A binder for this site on the UPF0102 protein HEAR0176 faced a problem of mixed chemistry. Loops, a helix and strands meet there, placing nonpolar side chains beside charged groups and exposed backbone, so covering the nonpolar surface risks stripping water from its polar neighbours. A ranked series of nanobody mutants sampled this problem, each built from and compared with the best design at that point, termed the incumbent. All structures and outcomes were computed, and none was measured.

The target sequence was: MRLPTFLKRPRTARQIVGQMGEDEALRYLQKQGLALIERNFRCKGGEIDLVMQDGDTLVFVEVRKRADKNHGGAAASVTPEKQKRLIVAAHIFLQRYKMPPACRFDVIAIDATEMNWLKNAIES

The starting nanobody was: QLQLVESGGGLVQAGGSLRLSCTASGSTQSMGWFRQGPGKEREFVAVIVISINRIYYVDSVKGRFTISRDNAKNTLYLQMNSLKSEDTAVYYCAAKDIRNFDDDYWGKGTRVTVSS

Co-folded model of the target and the binder:
Amino acid sequence: MRLPTFLKRPRTARQIVGQMGEDEALRYLQKQGLALIERNFRCKGGEIDLVMQDGDTLVFVEVRKRADKNHGGAAASVTPEKQKRLIVAAHIFLQRYKMPPACRFDVIAIDATEMNWLKNAIES
Amino acid sequence: QLQLVESGGGLVQAGGSLRLSCTASGSTQSMGWFRQGPGKEREFVAVIVISINRIYYVDSVKGRFTISRDNAKNTLYLQMNSLKSEDTAVYYCAAKDIRNFDDDYWGKGTRVTVSS
Repeated sequence: MRLPTFLKRPRTARQIVGQMGEDEALRYLQKQGLALIERNFRCKGGEIDLVMQDGDTLVFVEVRKRADKNHGGAAASVTPEKQKRLIVAAHIFLQRYKMPPACRFDVIAIDATEMNWLKNAIES
Repeated sequence: QLQLVESGGGLVQAGGSLRLSCTASGSTQSMGWFRQGPGKEREFVAVIVISINRIYYVDSVKGRFTISRDNAKNTLYLQMNSLKSEDTAVYYCAAKDIRNFDDDYWGKGTRVTVSS
């Protein structure tokens, strides 16, 4: 017998909100003309929320929400630790290509009712 | 259409050094080196992904080989130090041009022989 609602069934309220934020980011990017390649790519040492294709460019997307850590709002720079994990994951993802295509790292920042798309937002 | 011209191959003793060059006829999104040893499949050595300024190496060459690029000359270098007999191969330059997601371009290769 499964536990009742909040103790067993759910992912926490944070997890539910997080999934909805990523789905909204994906729909927004698709509306802007980007094609989804893969979501929630995970590997040893890193992860990528969304991998998109923008013409001839691979776009590695980090989705951030206001509930993220104390480094300012969602529009603030991605932490060094998250940058490292994203860069590691991108390296592993790129191994599926003999020669990597053009790449960039974008951030979708979600603050309550606002979504901001920050292109080339992660220094490499 | 993108043309790649390698140079710098030769015969070198184990423990020695060699520098390979590859000049591209146009702008690239990535440039790298692959090698094919006797009786082996072509394998990845190193690549620079120019759009994100990232360099990747196969584990067996880390710390011994260094890739670098002269943007003004569209030239990629591979500095090979502490060479071993297992580094003996034909080294191929490869690239992806700025407007081609699907196609890769290859040089004719330059031979590196590491003697004991």

Residues were numbered sequentially along each chain, without an antibody numbering scheme.

## Mutant 1: Y56Q

Binder Tyr56, at the far edge of CDR2, rested against His91 in the target helix. Swapped into the starting design, Y56Q was predicted to impair binding severely and was dropped. No reliable complex emerged, so the new contacts were unknown. A flexible amide was probably a poor substitute for a flat ring beside the histidine.

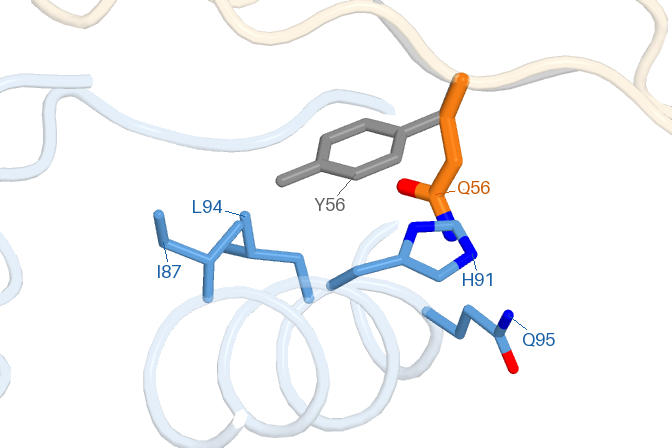
Y56Q overlaid on the incumbent's pose, with the old side chain gray, the new one orange and target Ile87, His91, Leu94 and Gln95 blue. Dashes in these pictures mark polar contacts in a single prediction; the text follows the consensus of the predictions, so the two can differ.

## Mutant 2: Q29W

Q29W placed an indole in CDR1, where binder Gln29 had touched target Ala102. The mutant was modelled as much the weaker binder, and the starting design stood. Its position on the target could not be established, but tryptophan may have been too large for the space beside this target loop.

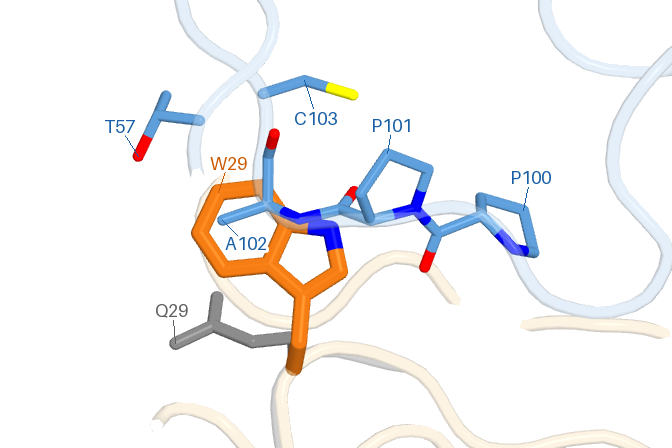
Q29W overlaid on the incumbent's pose, with target Pro100, Pro101 and Ala102.

## Mutant 3: A94R

Binder Ala94, at the base of CDR3, lay against target Met99. The predicted effect of A94R was strongly unfavorable, and alanine was kept. With no dependable structure to inspect, the likeliest inference was that a long, charged side chain intruded on the space occupied by the methionine.

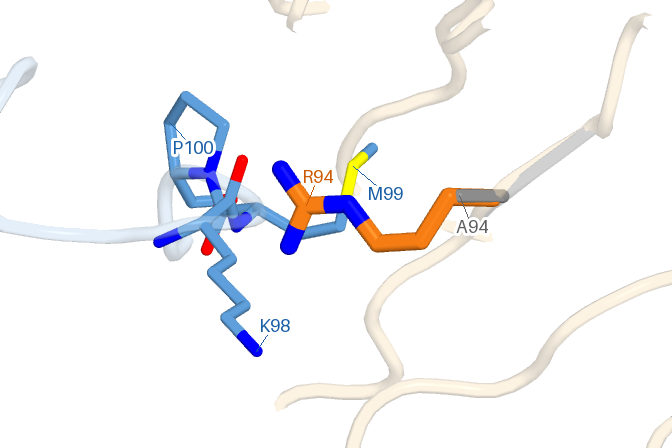
A94R overlaid on the incumbent's pose, with target Lys98, Met99 and Pro100.

## Mutant 4: F101L

F101L removed a CDR3 ring that contacted target Gln53, Asp56, Leu58, Tyr97 and Pro101. This mutation was expected to make binding far weaker and was not retained. The complex was too uncertain to assign contacts. Leucine preserved the nonpolar character but presumably lacked the reach and flat face needed to span these residues.

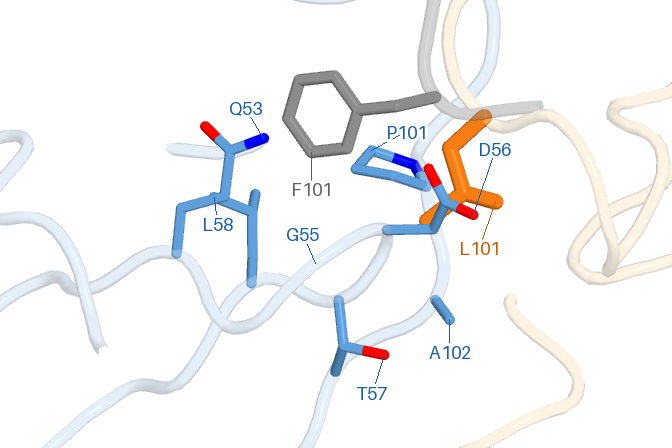
F101L overlaid on the incumbent's pose, with target Gln53, Asp56, Leu58 and Pro101.

## Mutant 5: N100S

Binder Asn100, in CDR3, only grazed target Asp56. Introduced into the starting design, N100S improved predicted binding, and this mutant became the incumbent. Serine made the same marginal contact, so the contacts did not explain the gain. The smaller residue may have suited the conformation of the binder loop.

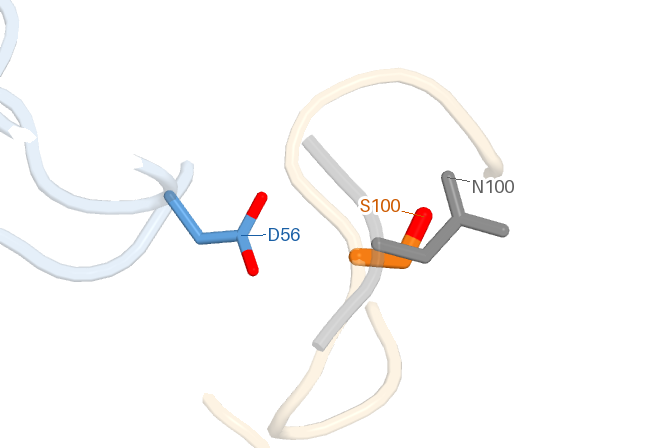
N100S beside target Asp56.

## Mutant 6: V47M

V47M lengthened the binder side chain at the entrance to CDR2, where valine met target Pro100. Built on the N100S incumbent, the mutant was computed to be far the weaker binder and was set aside. It yielded no trustworthy bound arrangement. A compact valine plausibly fitted against the rigid proline ring where methionine could not.

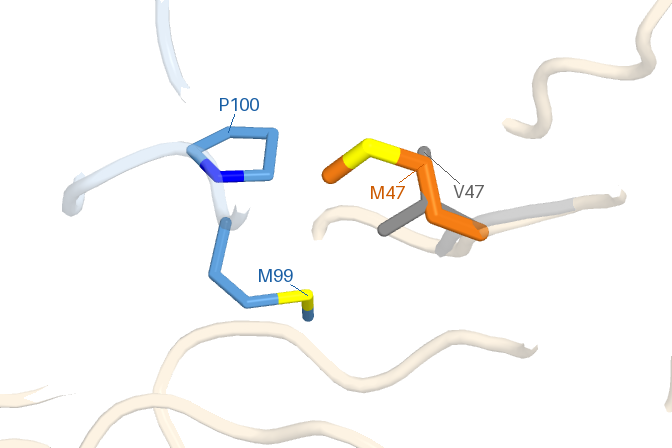
V47M overlaid on the incumbent's pose, with target Met99 and Pro100.

## Mutant 7: D104F

Binder Asp104, near the end of CDR3, contacted target Met99, and D104F exchanged its carboxylate for a phenyl ring. The prediction was strongly unfavorable, so aspartate stayed. Because the mutant could not be placed reliably, the cause remained unclear. A neighbouring methionine was evidently no guarantee that a hydrophobic residue would help.

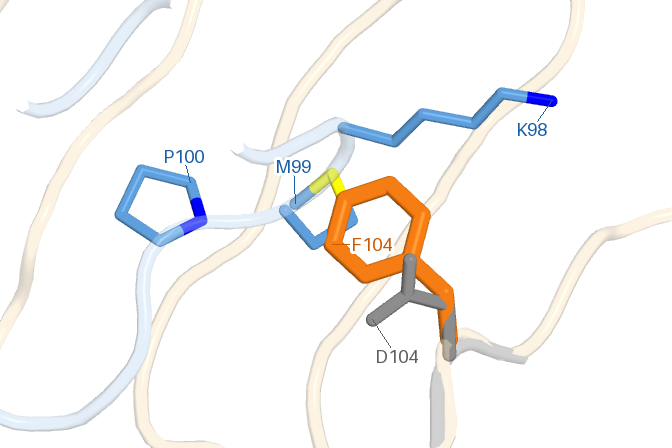
D104F overlaid on the incumbent's pose, with target Lys98, Met99 and Pro100.

## Mutant 8: M31Q

Binder Met31, at the end of CDR1, made only glancing contact with target Met99. Adding M31Q was expected to leave binding much the same, and the incumbent was retained. Glutamine was equally peripheral, which probably explained why the change in polarity mattered little.

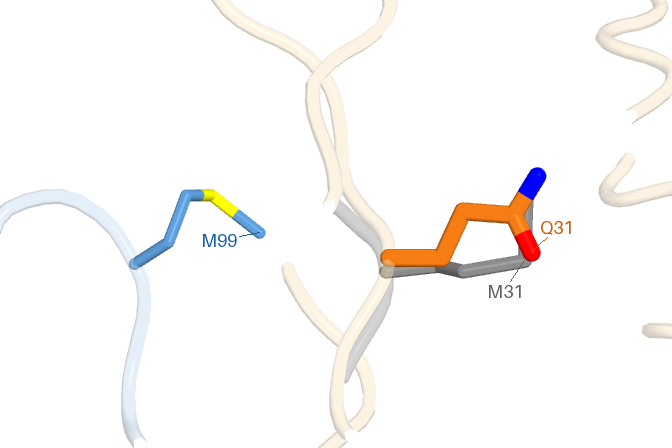
M31Q beside target Met99.

## Mutant 9: A94R

A94R again replaced the binder alanine touching target Met99, this time in the presence of N100S. Swapped into the incumbent, it sharply impaired predicted binding and was discarded. Once more no credible complex formed, consistent with a need for a small residue next to the methionine.

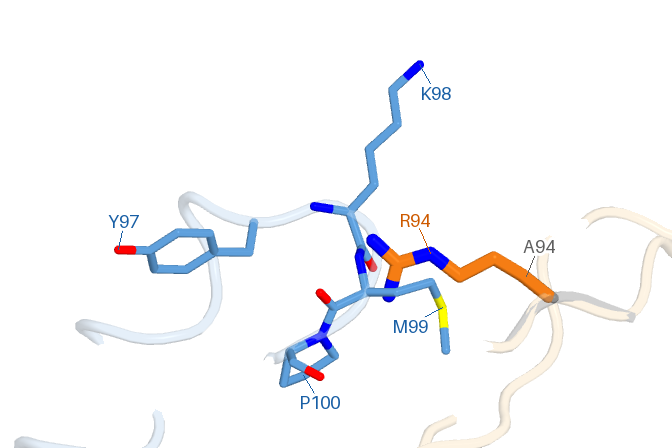
A94R overlaid on the incumbent's pose, with target Tyr97, Lys98, Met99 and Pro100.

## Mutant 10: R54M

Binder Arg54, in CDR2, lay against target Ile87 and the terminal Ser124. The R54M mutant was predicted to be much the stronger binder and became the incumbent, carrying R54M/N100S.

Met54 rested instead on target His91. Elsewhere, binder Val47 gained contact with target Met99 and binder Val49 with target Cys103, while binder Ser51 lost contact with target Ala102. A neutral, flexible chain is less costly to bury than a guanidinium group, and it may have let the surrounding binder surface settle more closely.

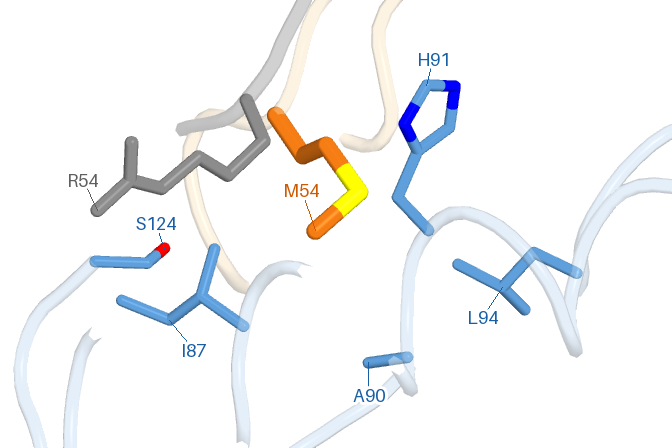
R54M with target Ile87, Ala90, His91, Leu94 and Ser124.

## Mutant 11: M54I

M54I put a branched side chain in place of the binder methionine touching target His91. Its computed effect was unfavorable, and Met54 remained. Isoleucine contacted both target Ile87 and His91, and binder Tyr56 reached target Gln95, so added contacts did not imply a better design. Branching near the backbone perhaps fitted the helix less well than a pliable chain.

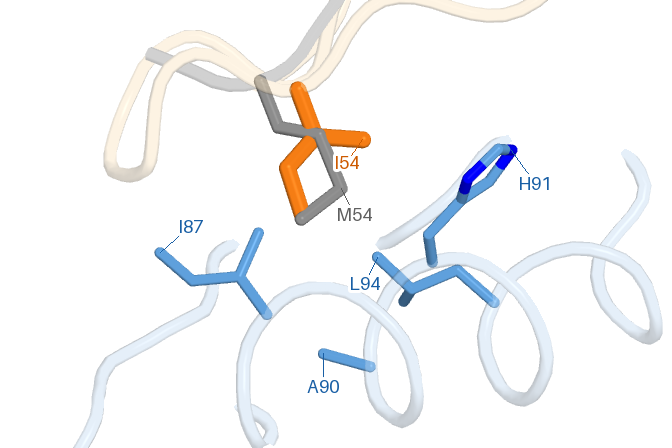
M54I with target Ile87, Ala90, His91 and Leu94.

## Mutant 12: Q29A

Q29A trimmed the binder glutamine beside target Ala102 to a methyl group. The mutation was expected to tighten binding, and Q29A/R54M/N100S became the incumbent. Ala29 touched target Pro101 as well as Ala102, and binder Lys96 gained a hydrogen bond to the backbone of target Met99. Together with Q29W, this suggested that a small residue allowed a closer approach to the target loop.

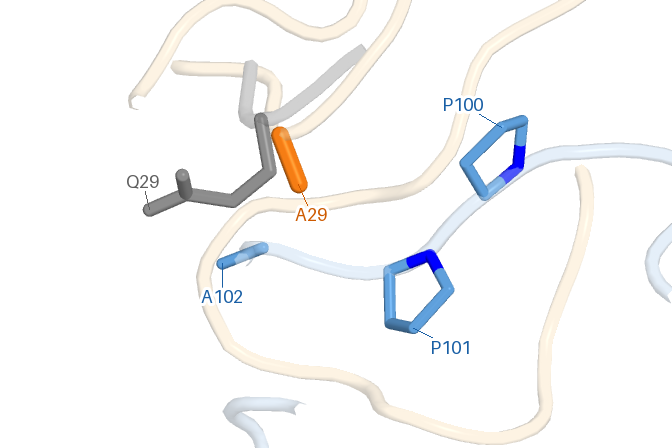
Q29A with target Pro100, Pro101 and Ala102.

## Mutant 13: D104Y

D104Y substituted a phenol for the binder carboxylate next to target Met99. Placed in the incumbent, it did not appreciably alter predicted binding and was not carried forward. Tyrosine contacted target Lys98 in addition to Met99. Its hydroxyl may have made it more acceptable than phenylalanine, but the incumbent had acquired Q29A/R54M since D104F, so the difference could not be assigned to that group alone.

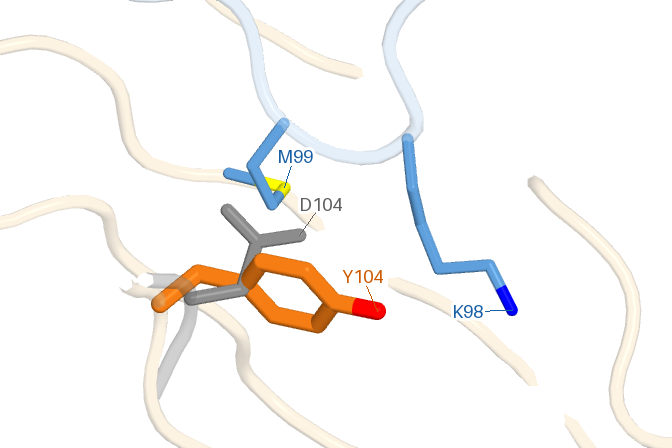
D104Y with target Lys98 and Met99.

## Mutant 14: R99K

Binder Arg99, in CDR3, lay at the limit of contact with target Asp56, and R99K conserved its charge. The mutant was modelled as neither stronger nor weaker, leaving the incumbent in place. Lysine also just brushed the aspartate, suggesting that the guanidinium group had no special role.

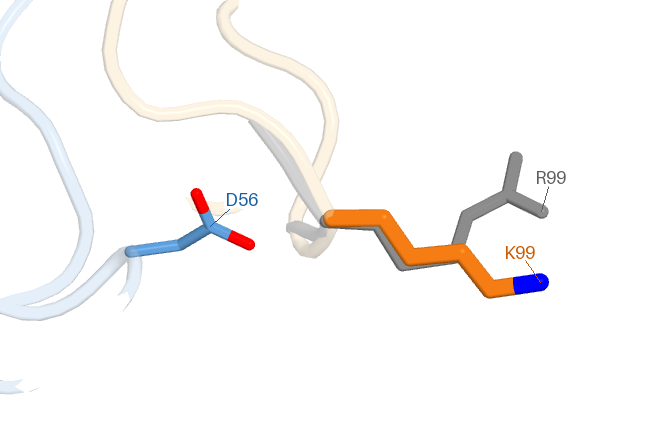
R99K beside target Asp56.

## Mutant 15: F101W

F101W enlarged the binder ring lying among target Gln53, Asp56, Leu58, Tyr97 and Pro101, at a position whose backbone hydrogen-bonded to Asp56. Essentially no effect was predicted, and phenylalanine was kept. Tryptophan preserved that bond and added target Ile37 and Thr57 but lost Tyr97, while binder Lys96 lost its bond to the backbone of target Met99. These gains and losses may have cancelled.

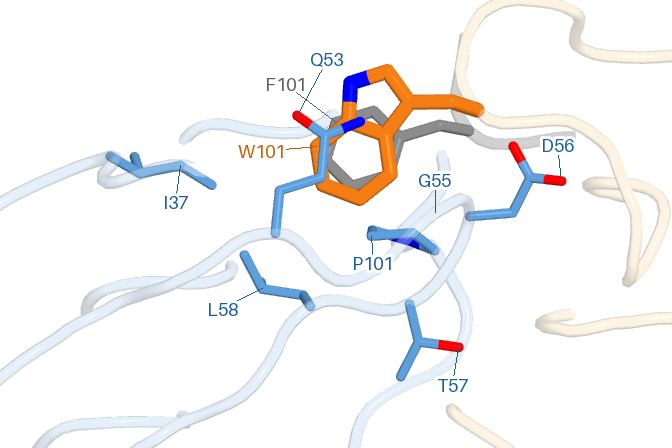
F101W with target Ile37, Gln53, Asp56, Thr57, Leu58 and Pro101.

## Mutant 16: R99D

R99D reversed the charge of the binder arginine that skirted target Asp56. Adding it was expected to make little difference to binding, and it was not adopted. The new carboxylate sat close to the like charge of Asp56 without an evident penalty, perhaps because water screened the pair at the rim of the interface.

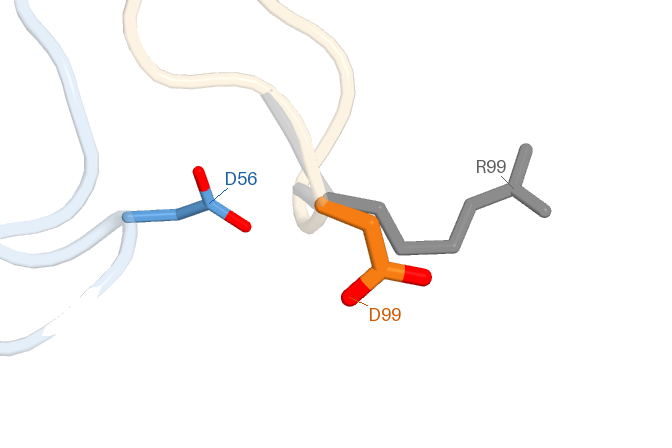
R99D beside target Asp56.

## Mutant 17: R99H

R99H exchanged the same binder arginine, loosely adjacent to target Asp56, for a shorter and largely neutral residue. Swapped into the incumbent, it left computed binding about level, and arginine stayed. Histidine scarcely reached the aspartate, supporting the view that neither charge nor shape counted for much here.

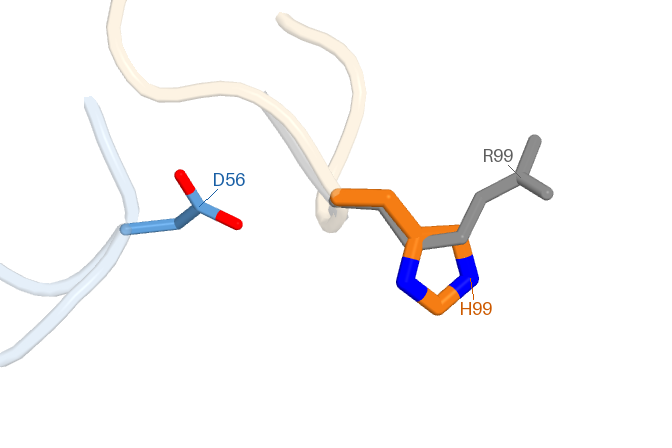
R99H beside target Asp56.

## Mutant 18: S51I

Binder Ser51, in CDR2, hydrogen-bonded to the backbone of Cys103 in a target strand. The S51I mutant was predicted to be the weaker binder and was rejected. Isoleucine lost the bond and only grazed Cys103. Binder Met54 gained target Leu94, but binder Val47, Val49 and Ile52 parted from target Pro100, Cys103 and Phe105, respectively. The missing hydroxyl, the added bulk or both probably displaced the loop.

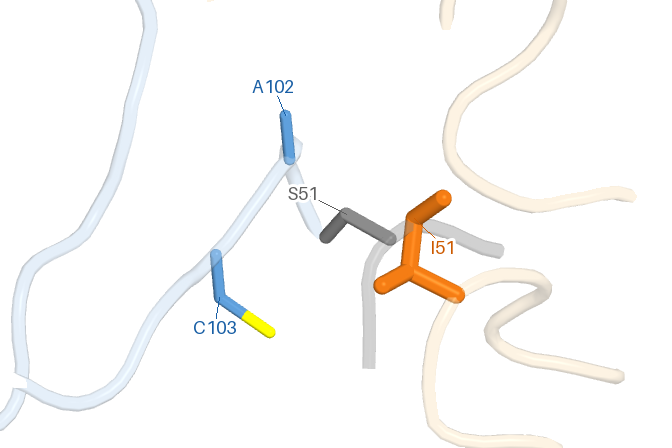
S51I with target Ala102 and Cys103.

## Mutant 19: F101Y

F101Y added a hydroxyl to the binder ring contacting target Gln53, Asp56, Leu58, Tyr97 and Pro101. The predicted effect was neutral, and the incumbent stood. Tyrosine kept the backbone bond to target Asp56 and formed a hydrogen bond to Tyr97, but no longer touched Leu58. The new bond may merely have repaid the lost packing and the cost of desolvating the hydroxyl.

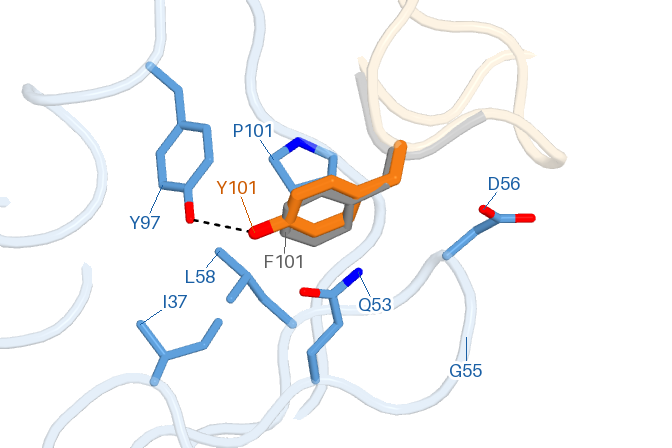
F101Y with target Gln53, Asp56, Leu58, Tyr97 and Pro101.

## The resulting design and the demands of the site

The best design overall was Q29A/R54M/N100S, which ranked far above the start in predicted binding and had a confidently modelled interface.

Its sequence was: QLQLVESGGGLVQAGGSLRLSCTASGSTASMGWFRQGPGKEREFVAVIVISINMIYYVDSVKGRFTISRDNAKNTLYLQMNSLKSEDTAVYYCAAKDIRSFDDDYWGKGTRVTVSS

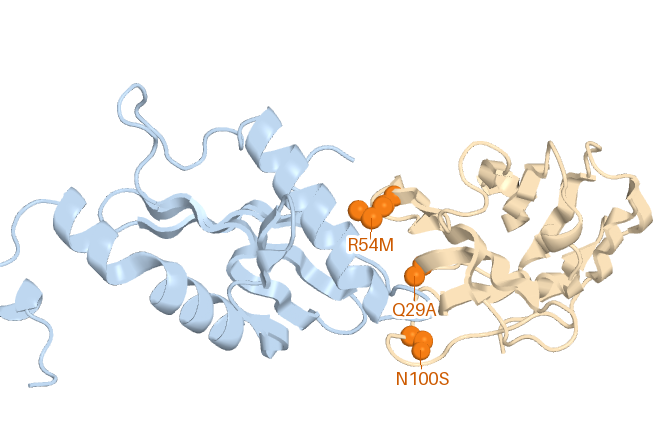
The whole final complex, with the target pale blue, the binder pale orange and the Q29A/R54M/N100S side chains as orange spheres.

The predictions favored a binder that closely surrounded the target loop from Lys98 to Ala102. Binder Ser30 and Lys96 hydrogen-bonded to its backbone, and Phe34, Val49 and Trp106 added packing, although none of these was varied. Compact side chains were preferred at binder positions 29, 47 and 94, namely alanine, valine and alanine.

Against the target helix, the predictions favored methionine over arginine or isoleucine at binder position 54, and tyrosine over glutamine at 56. At the target strand they favored a small hydrogen-bonding residue, binder Ser51. Binder position 101 called for an aromatic ring, with phenylalanine, tyrosine and tryptophan about equal, and serine was preferred to asparagine at the adjacent position 100.

Binder positions 31 and 99 tolerated the substitutions tried, whereas an aromatic residue at 104 was at best neutral. On the computed evidence, the changes to avoid were added bulk at binder positions 29, 47 and 94, loss of the rings at 56 and 101, and a bulky nonpolar replacement for Ser51.